# Refining a minibinder against a Uma2 family endonuclease

The target was a Uma2 family endonuclease from Cyanophyceae.

Target sequence: MKTQGTGYATAITLTQKLLEKQLGDKVLVRSQLPIQLGDSQPKSAIAVVVPDVLRYAGSHPVASEIYLLIEIADNNTLANDCEILGKRYARSKIEEYWVLDINGRQLHVFREPADDGYQSQMILSEDATVAILAFSNCTFTVREMLQP

Starting minibinder sequence: SKIEEVDKEFEKLAKEGKGNVFIARLKGGFKYMFPPSEEGREVLSKYLSKEDLEELEKFMKSVNINSPEQVRKLVEFLVSFLKR

Predicted starting complex, target first:
């Protein structure tokens, strides 16, 4: 388990509620549940996947079913989540990966996966707007994922 | 180089929450780009003429930041000005 602090838990809850409100039935939002990457089943903080709930009754989401993975990072985990985990997800062909930096109050957005990592990165301040690449018409502010 | 100096200043501004950083992998490395802000404009003004900065800002307004291809072209455009 990566972290159990109240800041981490609050960010997961805020982000899940925001995504469910903005995307509705277009997706299924899963928190702290496994995904299937080859032979391993790591847990992600949040996974935005192809609906519906019963689709995953027999198997965890695979890369082709995942629109977005999100990790919640603090000062101790930010570098690992961006560099090491980011390369793992890129190699697994996860199309879009976000790292929410709860201490720095910034969102790292990784896109264009390749074998050597993601080829695109944005670092967005809390005032910036963002959309999931697959759902470009549904925008929200980074601050909405963060506690006040 | 001018590019390296601009990258360092933009990273500092991003860490201070004073703007956004866009990174596009070009062959051979990372590149950084900042949308126009007072602080970002001030950094670029050290390296670009007023006319070049105005041209860059016009190009930035036409870019869809949710399109990785368009962001990559914006970074390439900035780099071309810094090499002048």
């Amino acid at each position: 388990m990566k972290t159990q602090g109240t800041g981490y838990a609050t960010a997961i809850t805020l982000t899940q509620k925001l995504l469910e409100k903005q995307l509705g039935d277009k997706v299924l939002v899963r928190s702290q549940l496994p995904i299937q990457l080859g032979d391993s089943q790591p847990k992600s903080a949040i996974a935005v996947v192809v609906p519906d709930v019963l689709r995953y009754a027999g198997s965890h989401p695979v890369a082709s079913e995942i629109y977005l993975l999100i990790e919640i990072a603090d000062n101790n985990t930010l570098a690992n989540d961006c560099e090491i985990l980011g390369k793992r997800y890129a190699r697994s062909k996860i199309e879009e990966y976000w790292v929410l930096d709860i201490n720095g109050r910034q969102l790292h957005v990784f896109r264009e996966p390749a074998d050597d990592g993601y080829q695109s990165q944005m670092i967005l301040s809390e005032d910036a707007t963002v959309a999931i690449l697959a759902f470009s018409n549904c925008t929200f502010t980074v601050r909405e994922m963060l506690q006040p | 180089s001018k590019i390296e100096e601009v990258d360092k200043e933009f990273e500092k501004l991003a860490k201070e929450g004073k703007g956004n950083v866009f990174i596009a992998r070009l062959k051979g490395g990372f590149k950084y780009m900042f949308p126009p802000s007072e602080e970002g404009r001030e950094v670029l003004s050290k390296y670009l003429s007023k006319e070049d900065l105005e041209e860059l800002e016009k190009f930035m307004k036409s870019v869809n930041i949710n399109s990785p291809e368009q962001v990559r072209k914006l970074v390439e455009f900035l780099v071309s000005f810094l090499k002048r």

All structures and binding outcomes described here were computational predictions, not measurements.

## Design 1: Val21Trp + Asn66Lys

Val21, in the binder's first strand, packed against target Ile123 and paired with its backbone. Asn66, in a loop, hydrogen-bonded to target Arg111 and touched Ala131.

With both changes in place, predicted binding was weaker than for the starting baseline, and no reliable complex emerged. Tryptophan may have crowded the strand, or lysine may have been repelled by Arg111.

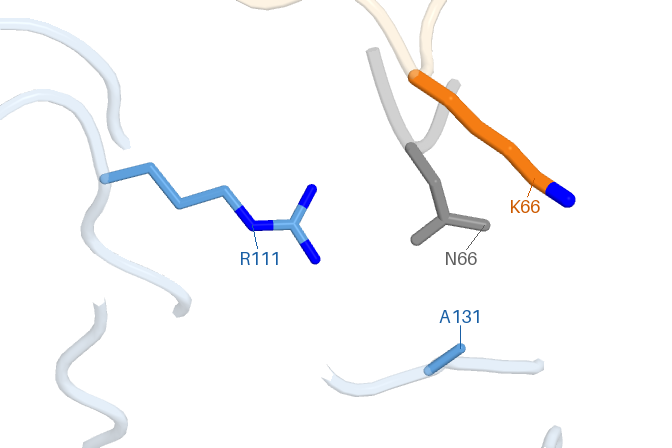
Asn66Lys near target Arg111 and Ala131, with the old side chain gray, the new one orange and target residues blue. Only one of the repeated predictions is pictured each time, with dashes for its possible hydrogen bonds; only those that persist from model to model count as bonds in the text.

## Design 2: Arg25Ala + Asn66Ser

The binder's Arg25, also in the first strand, hydrogen-bonded to the backbones of target Tyr118 and Gln119 and lay against Gln119. Asn66 met target Arg111 and Ala131.

Predicted affinity fell, and the binder's placement became uncertain. Both replacements were shorter and perhaps could not reach the same partners.

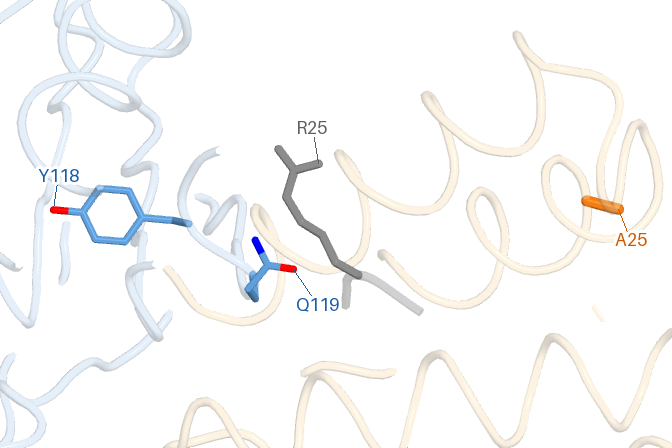
Arg25Ala laid onto the earlier design's pose, beside target Tyr118 and Gln119.

## Design 3: Phe30Lys

Phe30, in the binder's second strand, had no lasting contact with the target.

The variant showed a large predicted gain in affinity and became the baseline. Lys30 made no lasting contact either. Binder Ile23 gained packing against target Ile123, while backbone hydrogen bonds from binder Ala14 to target Gln106 and binder Asn66 to target Arg111 disappeared. These shifts hardly explained the gain; lysine may have suited the binder's own fold better.

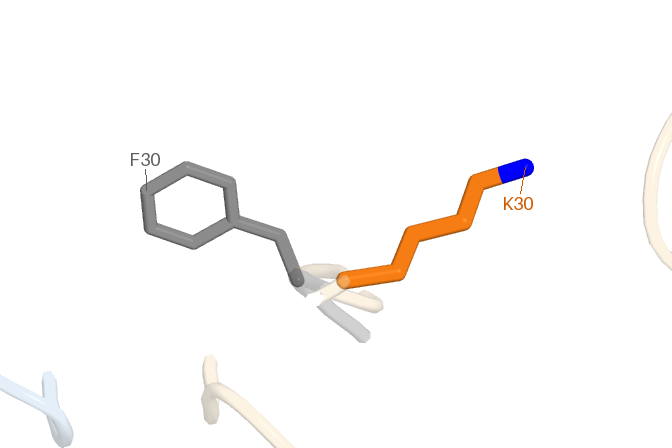
Phe30Lys, with the old binder laid onto the new pose and no target residue close enough to draw.

## Design 4: Arg25Phe + Pro68Phe

Binder Arg25 now formed a salt bridge with target Asp116 and still paired with Gln119. Pro68, in the fourth helix, nestled against target Arg111, Glu112 and Leu133.

With these changes, the binder was expected to bind far worse, and no dependable pose was found. Phenylalanine could not supply the charge at position 25 and may have been too bulky at 68.

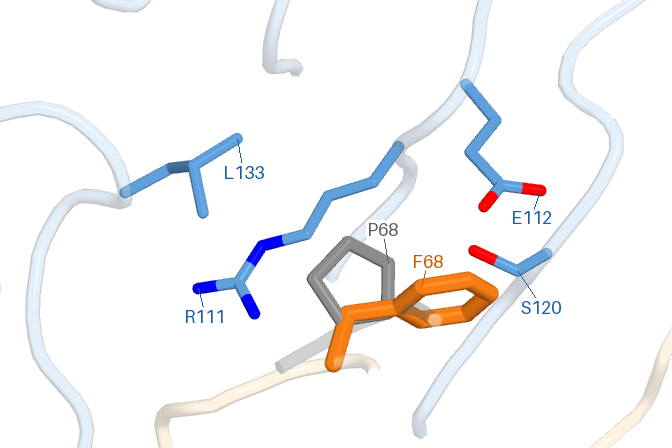
Pro68Phe amid target Arg111, Glu112, Ser120 and Leu133.

## Design 5: Glu5Lys + Lys58Glu

Neither Glu5, in the binder's first helix, nor Lys58, in its third, touched the target consistently.

The prediction was improved binding, and both changes were carried forward. The new residues also lacked steady contacts, leaving the gain unexplained at the interface. The exchange preserved net charge but may have distributed it more favorably.

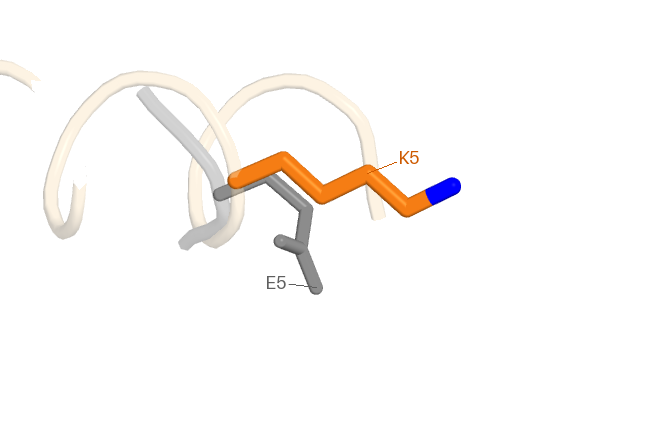
Glu5Lys, with no target residue near enough to draw.

## Design 6: Ile23Lys + Glu58Lys

Ile23, in the binder's first strand, paired with the backbone of target Gln121 and packed against Gln121 and Ile123. Binder Glu58 had no regular target partner.

This variant was predicted to bind much worse. Lys23 held Gln121 but lost Ile123, and Lys58 found no partner. Binder Lys31 gained a hydrogen bond to the backbone of target Tyr118, while binder Gly17 lost its backbone bond to target Gln106. Lost hydrophobic packing plausibly contributed.

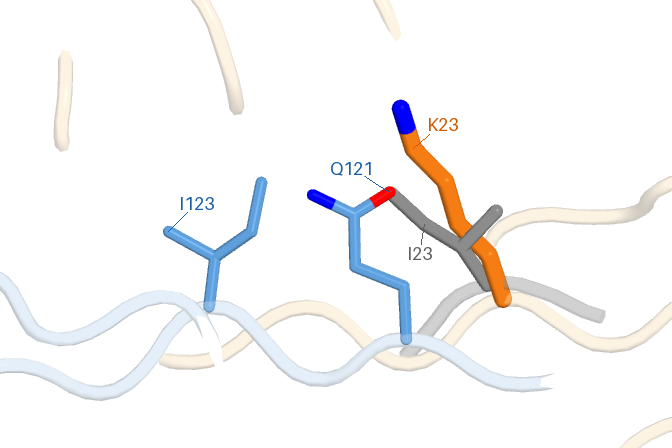
Ile23Lys beside target Gln121 and Ile123.

## Design 7: Ile23Lys

Binder Ile23, which lay against target Gln121 and Ile123, was changed alone.

With Lys23 in place, the modelled binding was weaker than the baseline's. The Ile123 contact and binder Gly17's bond to target Gln106 again vanished, suggesting that a flexible, charged side chain served this strand poorly. The loss was smaller than in design 6, implying that Glu58 was also useful.

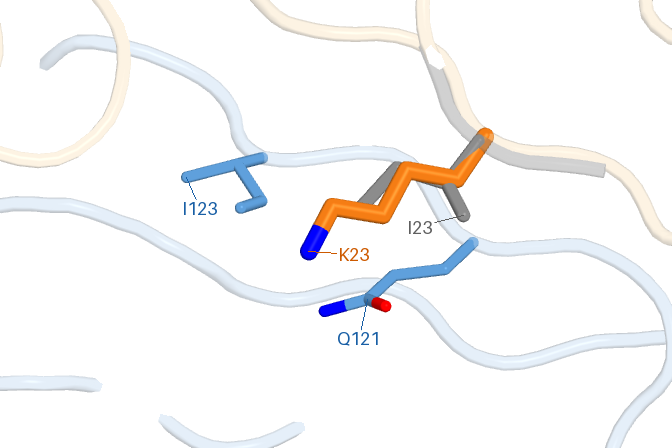
The single change Ile23Lys, with target Gln121 and Ile123.

## Design 8: Asn66Leu + Arg72Lys

Binder Asn66 rested on target Ala131 and hydrogen-bonded to its backbone. Arg72, in the fourth helix, formed a salt bridge with target Glu112.

Predicted affinity dropped sharply, with no trustworthy pose. Leucine lacked asparagine's hydrogen-bonding amide, while lysine kept arginine's charge but offered less reach. Either could have mattered.

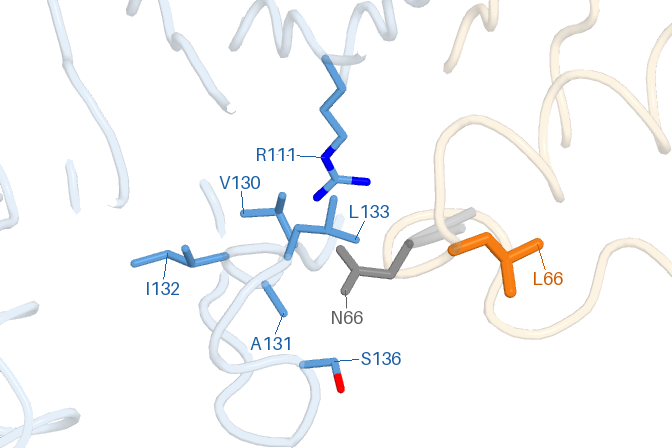
Asn66Leu among target Arg111, Val130, Ala131, Ile132, Leu133 and Ser136.

## Design 9: Lys31Glu + Arg72Phe

Lys31, in the binder's second strand, grazed target Tyr118, and Arg72 paired with target Glu112.

The variant showed a large computed loss in affinity. Glu31 had no steady contact, and Phe72 lay against target Glu112, Gln119 and Ser120 without a salt bridge. Binder Gly17 lost its bond to target Gln106, and binder Asn66 released target Ala131. The new packing apparently did not compensate for the lost polar interactions.

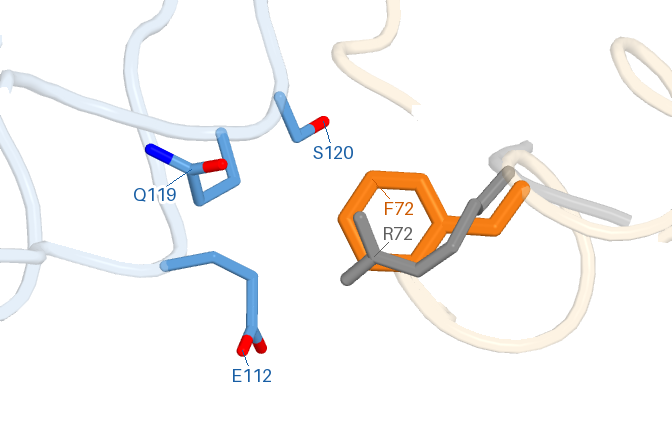
Arg72Phe with target Glu112, Gln119 and Ser120.

## Design 10: Met60Arg + Val71Ile

Met60, in the binder's third helix, had no persistent target contact. Val71, in the fourth, brushed target Ser120 and Met122.

With these changes, the binder was expected to bind better, and this became the baseline. Arg60 found no target partner, and Ile71 still only brushed the same residues. The contacts did not explain the gain, and neither change could be credited separately.

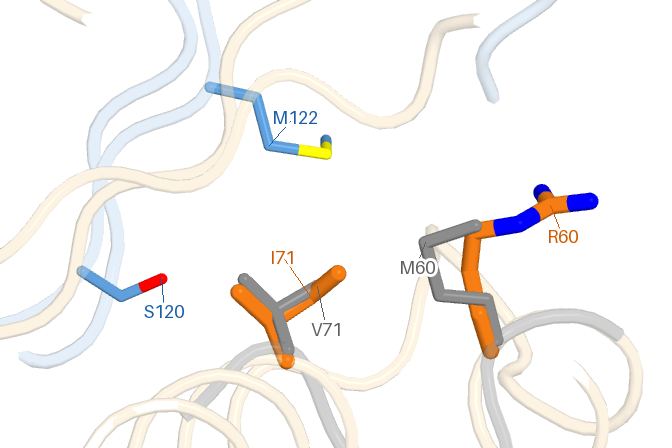
Val71Ile and Met60Arg, shown with target Ser120 and Met122.

## Design 11: Ala14Arg + Pro35Val

Ala14, in the binder's first helix, and Pro35, in a loop, both lacked steady target contacts in the baseline.

Modelling indicated improved binding, and both changes were kept. Arg14 packed against target Ile123, which binder Ile23 ceased to touch, while Val35 had no target partner. Arginine's long aliphatic stem may have covered Ile123 well, although an indirect contribution from Val35 remained possible.

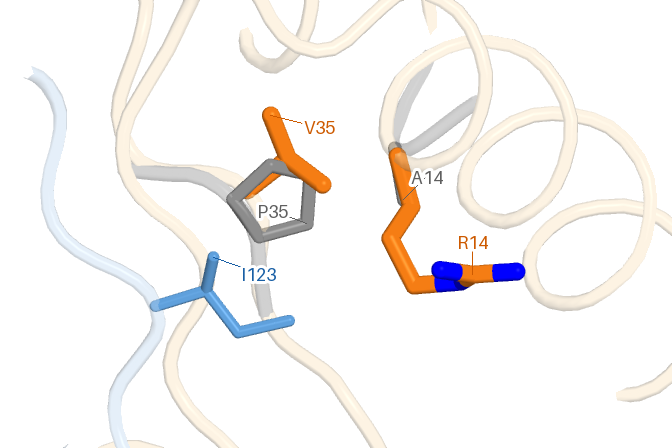
Ala14Arg and Pro35Val, shown with target Ile123.

## Design 12: Asn20Asp + Lys31Val

Asn20, in the loop before the binder's first strand, packed against target Leu124 and hydrogen-bonded to the side chain and backbone of Ser125. Binder Lys31 skimmed target Tyr118.

This pair was predicted to bind worse. Asp20 preserved asparagine's contacts, but Val31 no longer reached Tyr118. Binder Arg25 lost a hydrogen bond to target Gln119, while binder Ile23 regained target Ile123. The cost may therefore have arisen around position 31.

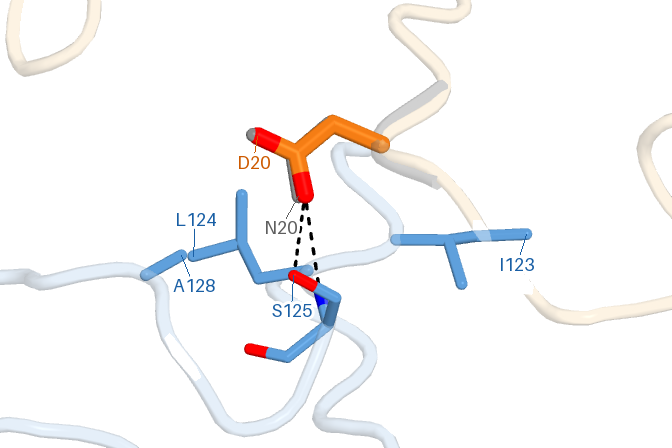
Asn20Asp beside target Ile123, Leu124, Ser125 and Ala128.

## Design 13: Arg14Tyr + Ala24Leu

Binder Arg14 rested on target Ile123, and Ala24, in the first strand, lightly touched target Gln119.

With both replacements, predicted binding was far weaker than the baseline's. Tyr14 retained Ile123 and gained a backbone hydrogen bond to target Gln106, while Leu24 still only grazed Gln119. Binder Gly17 lost its bond to Gln106, and binder Arg25 lost its salt bridge to target Asp116 and a hydrogen bond to Gln119. Added bulk may have shifted the strand.

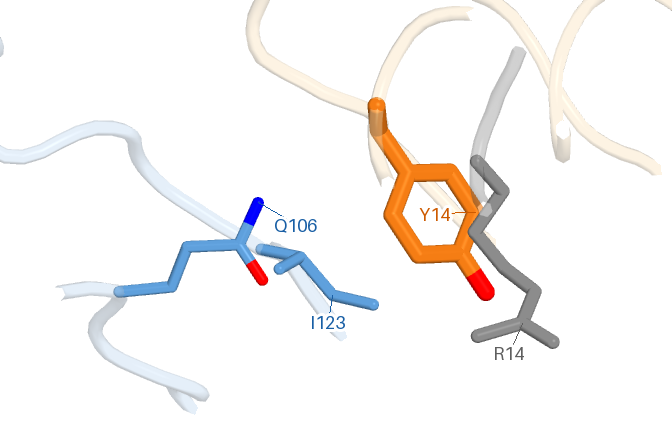
Arg14Tyr with target Gln106 and Ile123.

## Design 14: Asn20Asp

Binder Asn20, the partner of target Leu124 and Ser125, was changed alone.

Predicted affinity was essentially unchanged, and the baseline stayed. Aspartate made the same contacts, presumably because it matched asparagine's shape and could still accept hydrogen bonds. This pointed to Lys31Val as the likely liability in design 12.

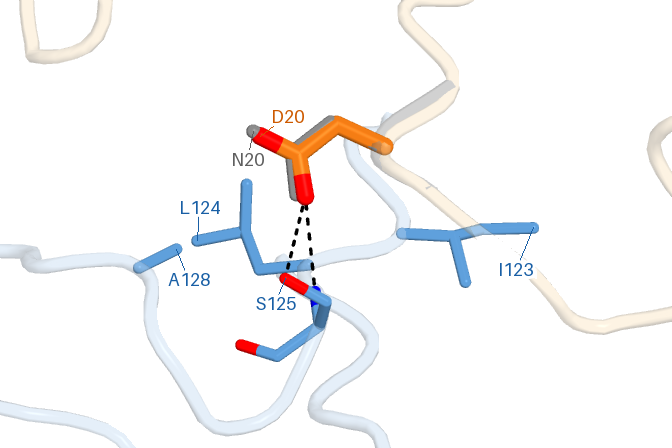
The single change Asn20Asp, with target Ile123, Leu124, Ser125 and Ala128.

## Design 15: Gly17Asp + Ile23Gln

Gly17, in a binder loop, hydrogen-bonded through its backbone to target Gln106. Binder Ile23 paired with and packed against target Gln121.

The variant showed a predicted loss in affinity. Asp17 lost the Gln106 bond, whereas Gln23 maintained the Gln121 contacts. The loop may have needed glycine's conformational freedom, though a polar residue at 23 could also have contributed.

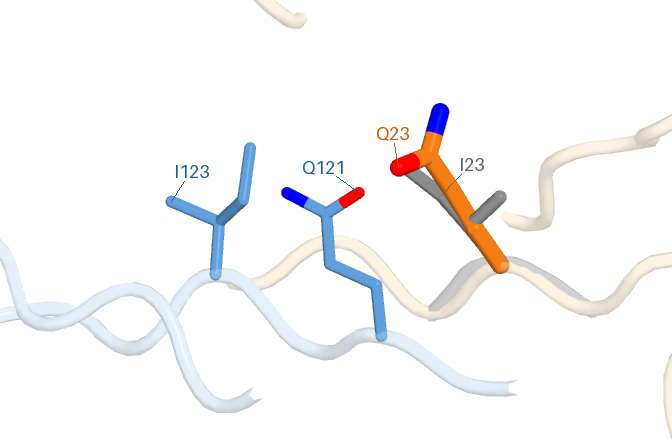
Ile23Gln near target Gln121 and Ile123.

## Design 16: Arg25Lys + Ser67Asp

Binder Arg25 formed a salt bridge with target Asp116 and both packed against and hydrogen-bonded to Gln119. Ser67, in a loop, brushed target Arg111.

With these changes, the binder was expected to bind about equally well, and neither was adopted. Lys25 kept the salt bridge, packing and backbone pairing but lost the side-chain bond to Gln119; Asp67 still only brushed Arg111. Binder Lys31, Ile65 and Asn66 gained contacts with target Tyr118, Met122 and Arg111, respectively. Retaining a long, positive side chain at 25 probably preserved what mattered.

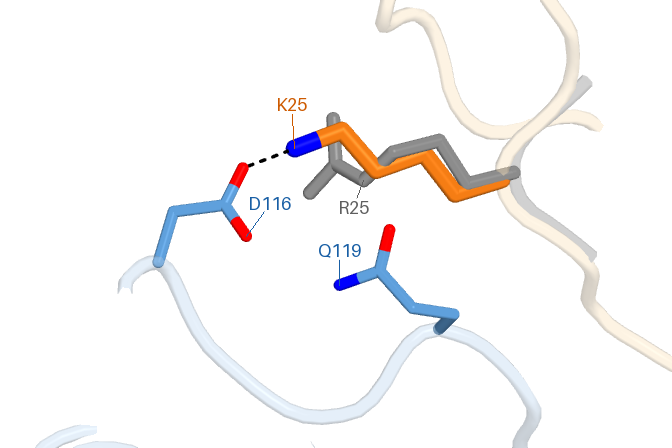
Arg25Lys with target Asp116 and Gln119.

## Design 17: Ile23Val + Arg72Glu

Binder Ile23 lay against target Gln121, and Arg72 formed its salt bridge with target Glu112.

The prediction was impaired binding. Val23 kept the Gln121 contacts, but Glu72 had no steady partner. Placing a negative charge near Glu112 was the likelier cause, although valine's smaller size was not tested separately.

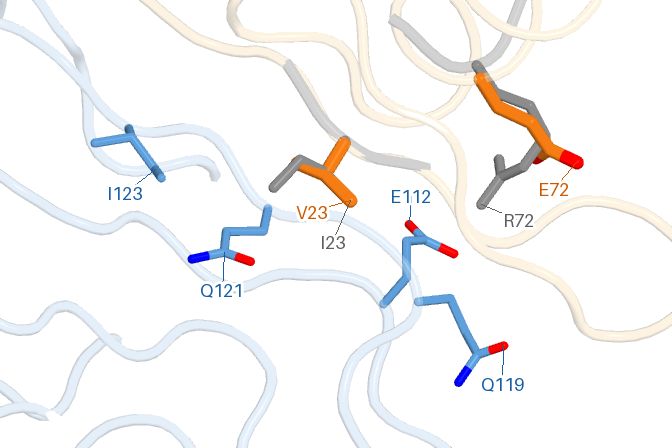
Ile23Val and Arg72Glu, shown with target Glu112, Gln119, Gln121 and Ile123.

## Design 18: Asn20Asp + Asn66Met

Binder Asn20 met target Leu124 and Ser125. Binder Asn66 hydrogen-bonded to target Arg111 and the Ala131 backbone, and packed against Val130 and Ala131.

This combination was predicted to bind much worse. Asp20 kept its contacts, but Met66 retained only the packing against Ala131. Because Asn20Asp alone had been neutral, the loss of Asn66's amide and its hydrogen bonds was probably responsible.

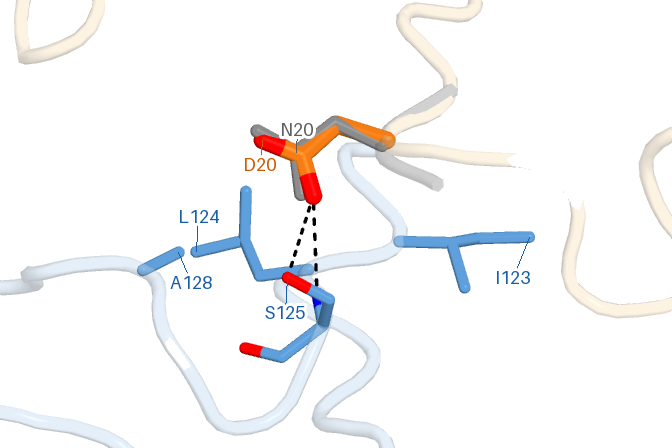
Asn20Asp next to target Ile123, Leu124, Ser125 and Ala128.

## Design 19: Val21Pro

Binder Val21 packed against target Ile123 and paired with its backbone.

With proline in place, modelled binding was far weaker than the baseline's. Pro21 still packed against Ile123 and kept a backbone bond, but binder Gly17 lost target Gln106 and binder Asn66 lost target Ala131. Proline's rigid ring and missing amide hydrogen probably distorted the strand pairing.

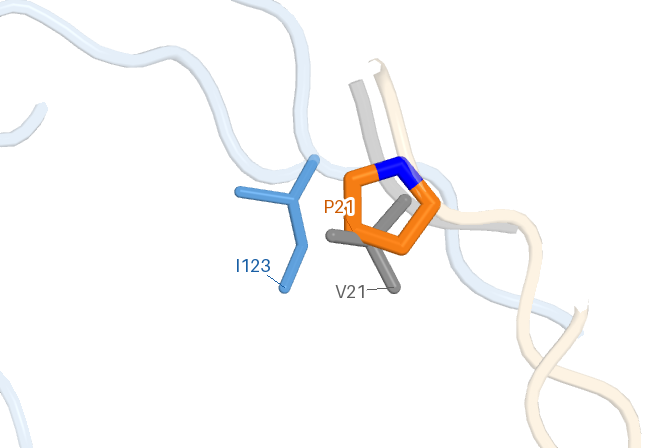
Val21Pro beside target Ile123.

## The final design and the target's preferences

Design 11 was the best overall, with a confidently modelled interface and far better predicted binding than the start. It carried Glu5Lys + Ala14Arg + Phe30Lys + Pro35Val + Lys58Glu + Met60Arg + Val71Ile.

Final sequence: SKIEKVDKEFEKLRKEGKGNVFIARLKGGKKYMFVPSEEGREVLSKYLSKEDLEELEEFRKSVNINSPEQIRKLVEFLVSFLKR

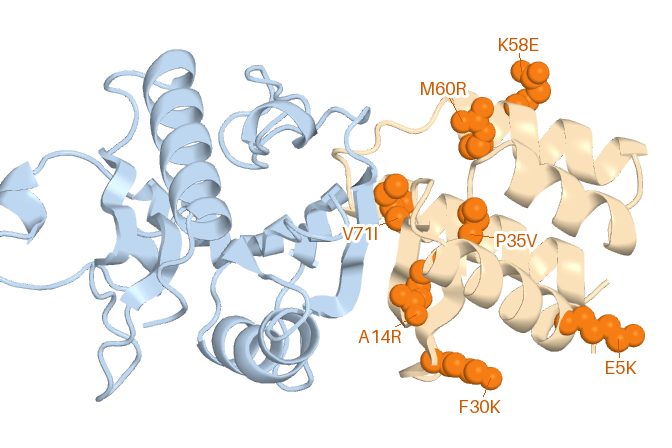
The final complex, with the target pale blue, the binder pale orange and side chains that differ from the start as orange spheres.

The predictions favored a binder strand paired along target Gln119 to Ile123. It worked best with the branched, hydrophobic Val21 and Ile23, while Phe22, never varied, packed against target Met122. Nearby, the preferred binder residues were Arg14 over target Ile123, Gly17 beside target Gln106, and asparagine or aspartate at 20 for target Ser125.

Around this strand, the predictions favored complementary polar groups on the binder: arginine, or possibly lysine, at 25 for target Asp116, Arg72 for target Glu112, and Asn66 for target Arg111 and Ala131. Compact Pro68 fitted against target Leu133. Binder Lys30, Lys31 and Glu58 also appeared worth keeping despite little or no direct contact.

The predictions disfavored proline at binder position 21, lysine at 23 and a hydrophobic residue at 66. Designs that removed the positive charge at 25 or 72, or added bulk at 21, 24 or 68, also fared worse, although those changes were only tested in pairs.